# A minibinder against a nuclear transport factor 2 family protein

The target is a nuclear transport factor 2 family protein from a Deltaproteobacteria bacterium.

Target sequence: MNPRKKKPLDRSRQVRSTSEVFQDHLQKRKASALEEDIQDNYDENIVLLTCIGIYRGHDGVRESAKVLTESLPNSDFEYYNELVDGEFAFLEWRAFSDHKEVKEGADSFVIRGGKIVAQSIHYKVHPRTD

Starting minibinder, 92 residues: MKILKDLKDDDIVDRKEVEELFLQYIAIMHKEDKKRGKLKSKGPSYSEEENKYFIKELRKLLDKAQTNKISKAKAIIIMTALYNRVSKELNQ

Co-folded model of the target and the binder:
Amino acid sequence: MNPRKKKPLDRSRQVRSTSEVFQDHLQKRKASALEEDIQDNYDENIVLLTCIGIYRGHDGVRESAKVLTESLPNSDFEYYNELVDGEFAFLEWRAFSDHKEVKEGADSFVIRGGKIVAQSIHYKVHPRTD
Amino acid sequence: MKILKDLKDDDIVDRKEVEELFLQYIAIMHKEDKKRGKLKSKGPSYSEEENKYFIKELRKLLDKAQTNKISKAKAIIIMTALYNRVSKELNQ
């Protein structure tokens, strides 16, 4: 049935869907491409409501990401639940570094006009159980 | 004064308590890093000036995040991140 499925339109001329923004965000963060992610995927007036406080704007995204990276240096991330419905996205993730881990991290997103306009982030950092 | 190892993940602390807990965390981590050979100085602890620098950086982070009261679990995230960054600066 693949030849009868509608081919994707040229997306260079259209606002990206929620799913496209969400997947691009995940790809760029997994590739450690924070600045590309911010420029392509985040609204200038983004509000992040996180487990450690409120961050605003692109600088807020940088600061929130810095806290996570510094609490988990040289970590590997695993995305194990990804949901999209309308303008909303939800992510469950885990992360492991040499000495620390996040067992169950979770993010939610509001994505409008091809940009993330709101996000919430929850995680706890634990010593690794060997 | 609250003791770090006695707190549960859901226990709530204010900014002043986070500062007090961070000093406790720093002392614990100094002892561990000394065993691992990661410290430049051989003293039994970070100096008073070094501890003040740690606290200055904590206050900057709490101010930027607009943090007033947080759980112990959240405080651990912040303390871990700051210790890793600042201890590297002080021991390079």

The site combines a helical stretch of the target, bearing Glu63, Lys66, Val67, Glu70 and Ser71, with strand and loop residues that include Ile52, Lys100, Tyr123 and Val125. The binder meets it mainly through its second and third helices. All structures and binding effects described here are computed, not measured.

## 1. Binder position 14

Threonine in place of Asp14 is predicted to stabilize the complex and enters the running best. Neither residue, on the first strand, steadily contacts the target. Elsewhere, binder Arg85 meets target Lys66, and binder Lys74 loses its hydrogen bond to the backbone of target Cys51. Neither shift clearly explains the gain.

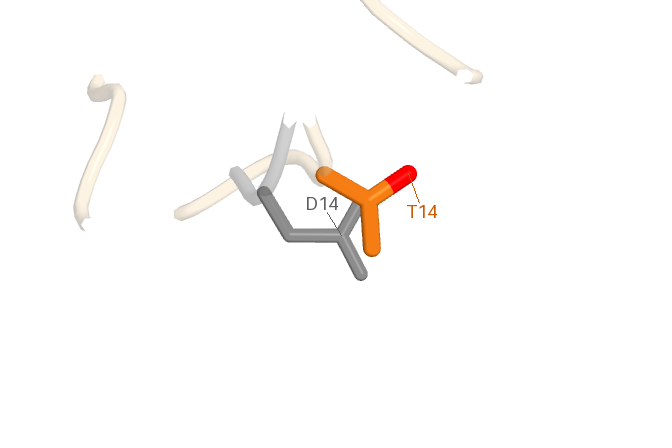
Threonine (orange) in place of Asp14 (gray), with no target residue (blue in the close-ups) near enough to draw. The close-ups each come from a single predicted structure, whose polar contacts are dashed; the text goes by what most predictions agree on, which may be fewer bonds.

## 2. Binder position 80

Asparagine in place of Thr80 is predicted to destabilize the complex and is set aside. The threonine, on the third helix, rests against target Ser71. The variant cannot be docked reliably, leaving the cause uncertain.

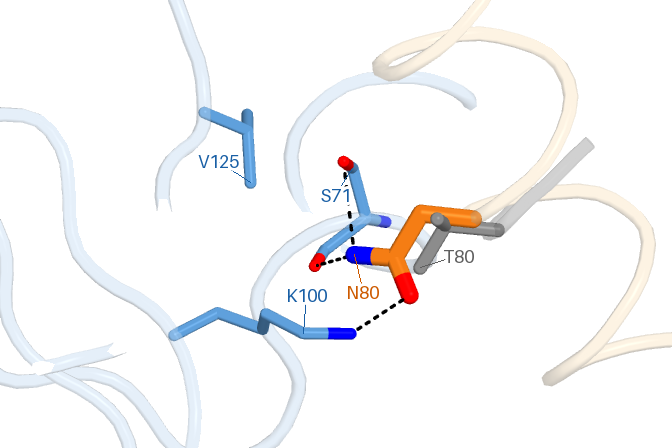
Asparagine in place of Thr80, with target Ser71, Lys100 and Val125.

## 3. Binder position 51

With isoleucine in place of Asn51, the prediction is a destabilized complex, so asparagine stays. This second-helix position makes no lasting target contact in either form, suggesting an indirect effect. New contacts appear at target Lys100, Lys124 and Val125, while others at Ile52, Tyr55 and Lys66 disappear.

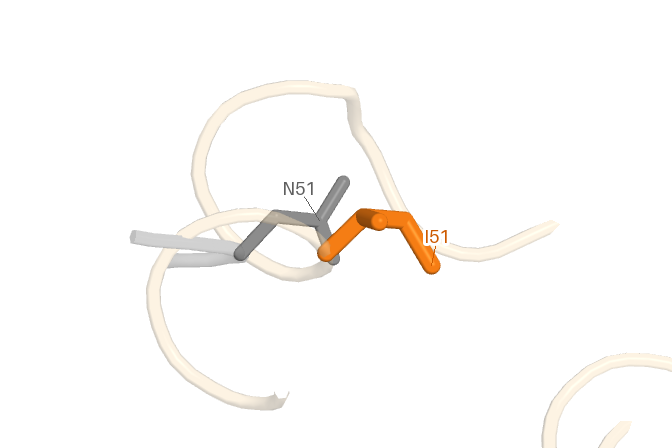
Isoleucine in place of Asn51, with no target residue nearby.

## 4. Binder position 9

Tryptophan in place of Asp9 is predicted to destabilize the complex greatly and is dropped. The loop aspartate grazes target Lys124, whereas the variant has no dependable placement. A small acid plausibly suits that positive neighbor better than a bulky ring.

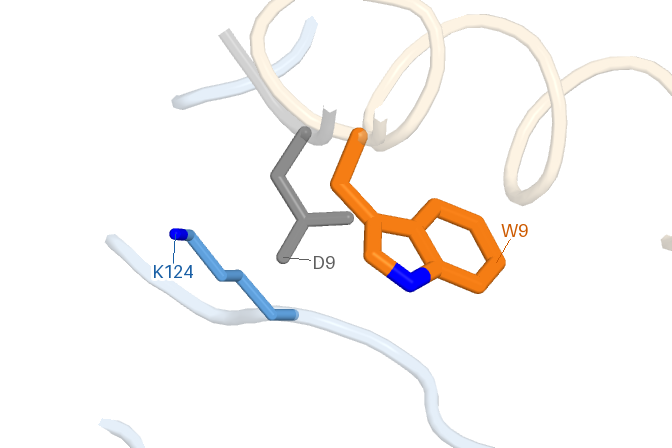
Tryptophan in place of Asp9, overlaid on the earlier pose, with target Lys124.

## 5. Binder position 81

Strong destabilization is predicted for tyrosine in place of Ala81, and alanine remains. Its methyl group nestles among target Val67, Glu70 and Ser71, where the binder's third helix meets the target helix. The variant's position is unresolved, probably because the ring cannot fit there.

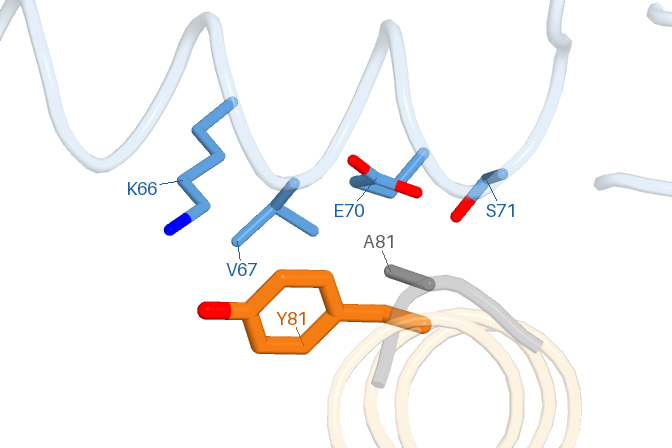
Tyrosine in place of Ala81, with target Lys66, Val67, Glu70 and Ser71.

## 6. Binder positions 81 and 84

Serine in place of Ala81 and tyrosine in place of Asn84 are together predicted to destabilize the complex severely. Neither is kept. The pair alters both the alanine's snug contact and a side chain that hydrogen-bonds to the backbone of target Glu70. No reliable arrangement emerges, and the two effects cannot be separated.

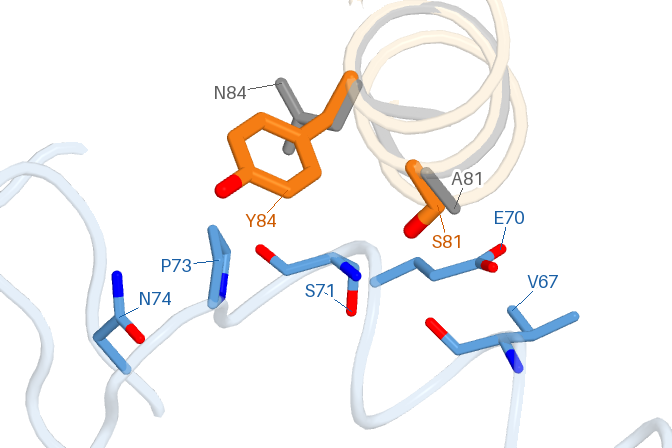
Serine in place of Ala81 and tyrosine in place of Asn84, overlaid on the earlier pose, with target Val67, Glu70, Ser71 and Pro73.

## 7. Binder positions 74 and 80

Glycine in place of Lys74 and asparagine in place of Thr80 are together predicted to stabilize the complex greatly. Both join the running best.

Where the lysine lies against target Cys51 and Ile52, glycine only brushes them. Binder Asn80 keeps threonine's contact with target Ser71 and adds hydrogen bonds to its backbone and side chain. Binder Ile77 also gains a backbone hydrogen bond to that serine, and binder Ile70 reaches target Ile52, although binder Arg85 stops pressing against target Lys66.

Since the same asparagine is unfavorable alone in step 2, removing the lysine side chain may let the third helix settle where the amide can find partners. Glycine is not tested alone, so the gain belongs to the pair.

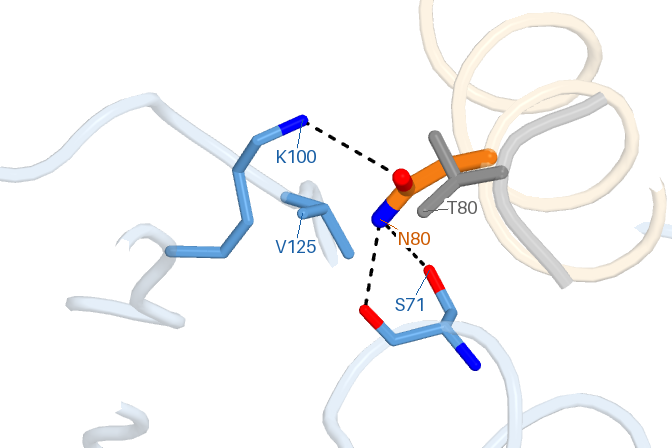
Asparagine in place of Thr80, with target Ser71, Lys100 and Val125.

## 8. Binder position 25

Lysine in place of Tyr25 is predicted to destabilize the complex sharply and is discarded. The first-helix tyrosine skims target Lys100, whereas lysine sets a second positive charge beside it. Binder Asn80 also loses its hydrogen bonds to target Ser71. Repulsion and these losses apparently outweigh a new salt bridge from binder Arg85 to target Glu63.

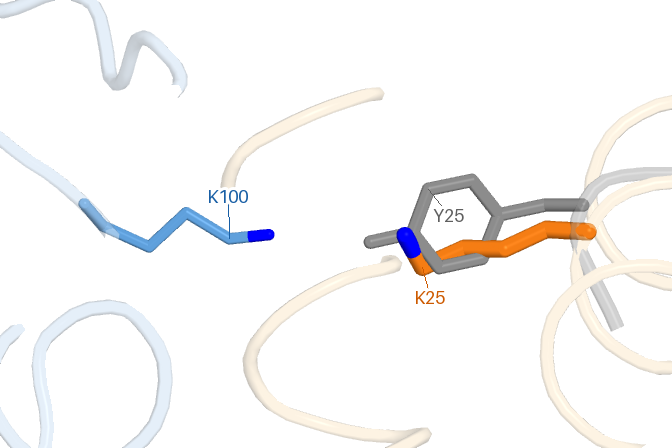
Lysine in place of Tyr25, with target Lys100.

## 9. Binder position 85

For serine in place of Arg85, destabilization is predicted, and the running best stands. Both third-helix residues touch target Glu70, but only arginine forms a salt bridge with it. That pairing seems worth more than relief from the nearby positive charge of target Lys66.

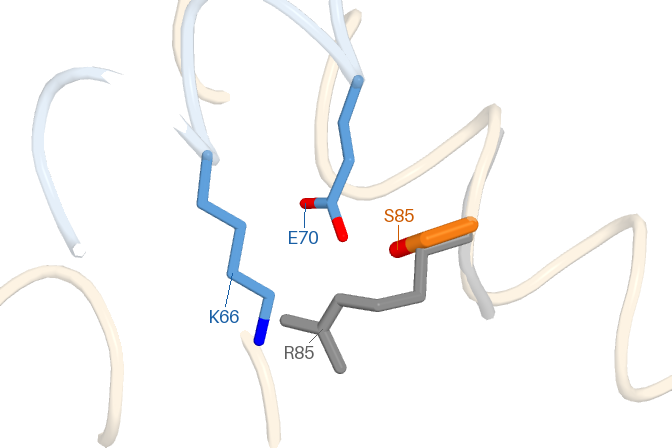
Serine in place of Arg85, with target Lys66 and Glu70.

## 10. Binder position 74

Asparagine in place of Gly74 is predicted to destabilize the complex strongly, so glycine stays. The new side chain touches target Cys51 and hydrogen-bonds to its backbone, and binder Tyr25 bonds to target Lys100. However, binder Ile70 leaves target Ile52. A side chain here may obstruct hydrophobic packing that matters more than the added bonds.

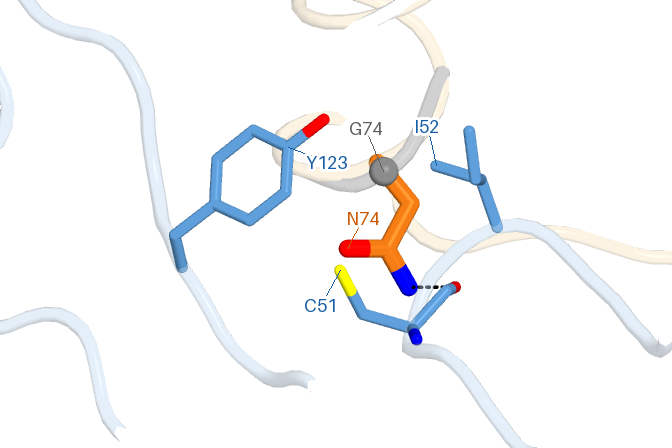
Asparagine in place of Gly74, with target Cys51, Ile52 and Tyr123.

## 11. Binder position 77

Phenylalanine in place of Ile77 brings a large predicted destabilization and is rejected. From the third helix, isoleucine fits against target Ile52, Tyr123 and Val125. The variant yields no trustworthy binding geometry, suggesting that this hydrophobic patch cannot accommodate a larger, flat ring.

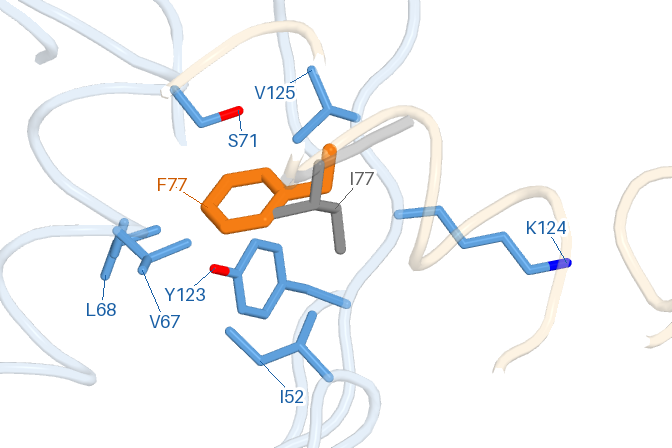
Phenylalanine in place of Ile77, overlaid on the earlier pose, with target Ile52, Ser71, Tyr123 and Val125.

## 12. Binder position 81

Glutamate in place of Ala81 is predicted to destabilize the complex greatly and is not retained. Alanine's close fit gives way to an uncertain placement. Crowding is a likely cause, as with tyrosine, perhaps compounded by repulsion from target Glu70.

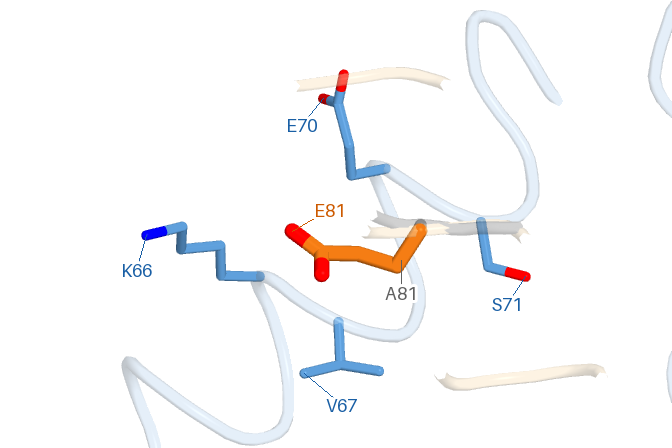
Glutamate in place of Ala81, with target Lys66, Val67, Glu70 and Ser71.

## 13. Binder position 78

Leucine in place of Ile78 leaves predicted stability about unchanged, and isoleucine stays. Both third-helix residues contact target Ile52, and leucine also reaches target Val67. The two similarly sized hydrophobic groups appear to serve equally well.

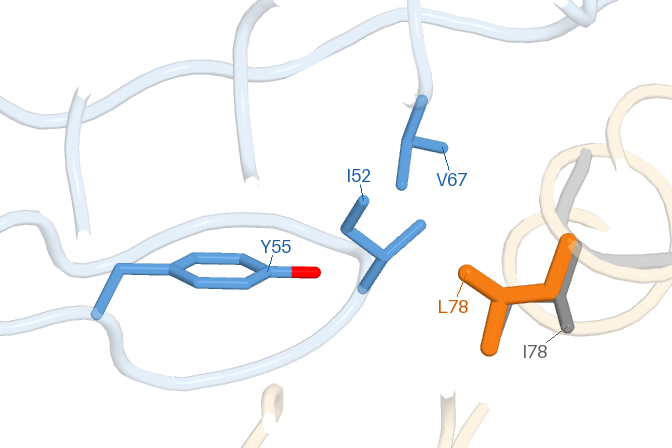
Leucine in place of Ile78, with target Ile52, Tyr55 and Val67.

## 14. Binder position 71

Threonine in place of the binder's Ser71 is predicted to stabilize the complex and is carried forward. Neither residue holds a target contact, so the interface offers no explanation. Threonine's branched side chain generally suits strands and may steady the binder's second strand, where it sits.

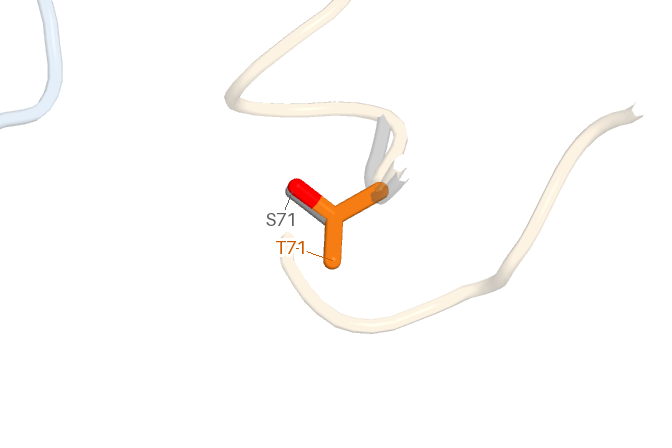
Threonine in place of binder Ser71, with no target residue nearby.

## 15. Binder position 61

The complex is predicted to be destabilized by phenylalanine in place of Leu61, so leucine remains. Both touch target Val67, but the ring may displace the second helix. Binder Ala65 loses its backbone hydrogen bond with target Ile54 and its contact with Tyr55, and binder Lys64 loses packing against target Glu63.

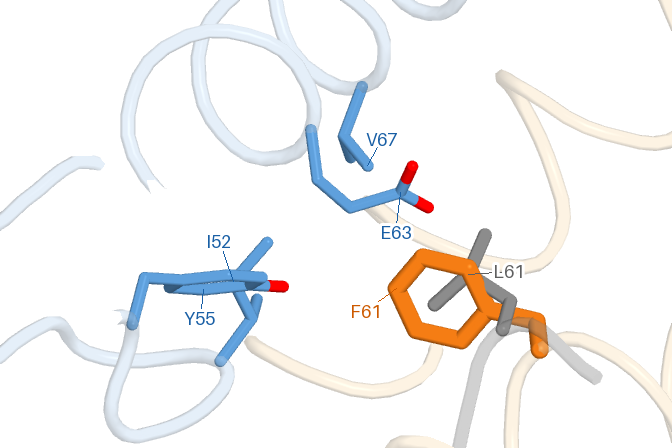
Phenylalanine in place of Leu61, with target Ile52, Tyr55, Glu63 and Val67.

## 16. Binder positions 78 and 81

Leucine in place of Ile78, with glycine in place of Ala81, is predicted to destabilize the complex. Neither is adopted. Leucine again reaches target Val67, but binder positions 61 and 81 both lose it, and glycine scarcely meets target Glu70 and Ser71. Because leucine alone is neutral in step 13, the likelier cause is glycine, which lacks alanine's methyl group and favors helices less.

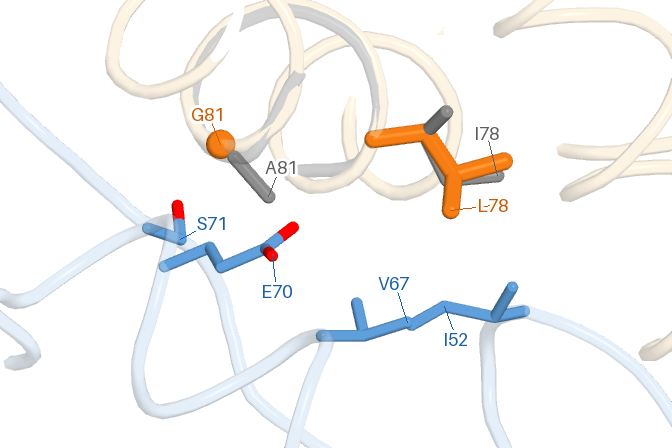
Leucine in place of Ile78 and glycine in place of Ala81, with target Ile52, Val67, Glu70 and Ser71.

## 17. Binder position 36

Asparagine in place of Arg36 is predicted to be roughly neutral and is not taken up. The first-helix arginine leans on target His99, a contact the shorter asparagine lacks. That contact therefore seems to contribute little.

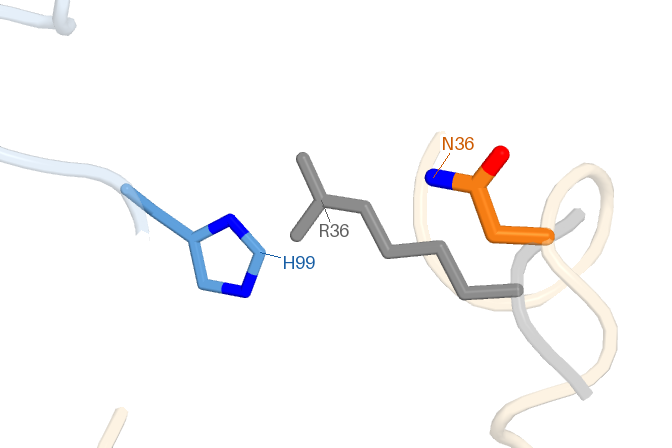
Asparagine in place of Arg36, with target His99.

## 18. Binder position 67

With histidine in place of Thr67, predicted stability is much the same, and threonine stays. Either loop residue only grazes target Ile52 and Gly53. The backbone hydrogen bond with target Ile54 passes from binder Ala65 to Gln66, and added contacts at target Pro73 and Lys100 bring no evident benefit.

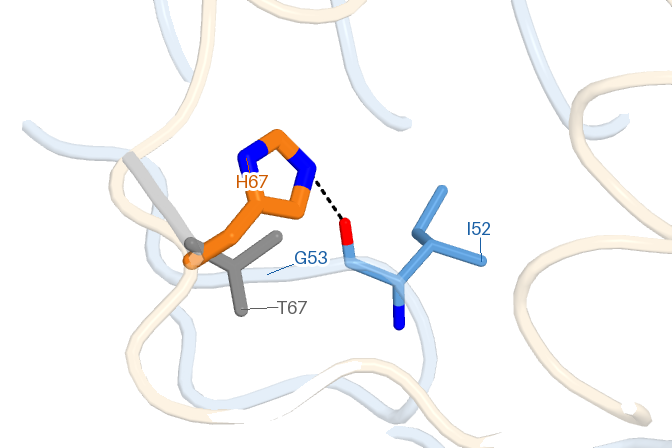
Histidine in place of Thr67, with target Ile52 and Gly53.

## The final design and what the target favors

The best design carries Thr14, Thr71, Gly74 and Asn80, from steps 1, 7 and 14. Its complex is modelled with confidence and is predicted to be far more stable than the starting one.

Final sequence: MKILKDLKDDDIVTRKEVEELFLQYIAIMHKEDKKRGKLKSKGPSYSEEENKYFIKELRKLLDKAQTNKITKAGAIIIMNALYNRVSKELNQ

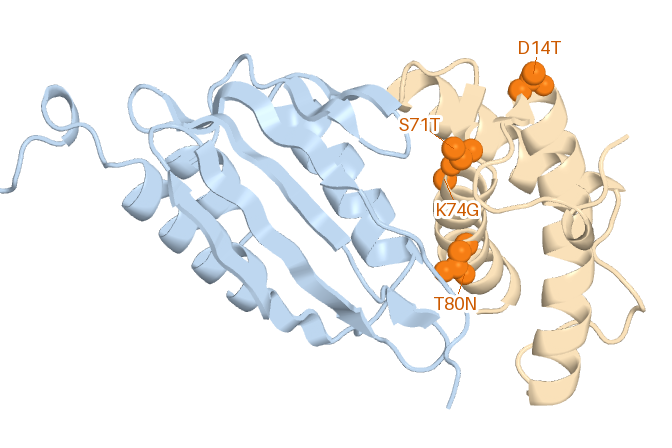
The final complex, with the target pale blue, the binder pale orange and the mutated side chains as orange spheres.

The predictions favor a closely seated third helix. Binder Ile77 covers target Ile52, Tyr123 and Val125, with isoleucine or leucine at position 78 beside it and a small alanine at 81 facing the target helix. Glycine at 74 is favored together with asparagine at 80, which hydrogen-bonds to target Ser71 and Lys100 in the final model. Binder Asn84 and Arg85 engage the backbone and charge of target Glu70.

Around this center, the favored design keeps binder Leu61 against target Val67, binder Ile70 against target Ile52, a backbone hydrogen bond with target Ile54, and salt bridges from binder Asp9 and Lys64 to target Lys124 and Glu63, respectively. Away from the interface, threonine is preferred at binder strand positions 14 and 71.

The predictions disfavor aromatic bulk at binder positions 9, 61, 77 and 81, glutamate and probably glycine at 81, asparagine at 74, a positive charge at 25 beside target Lys100, and loss of the salt bridge to target Glu70.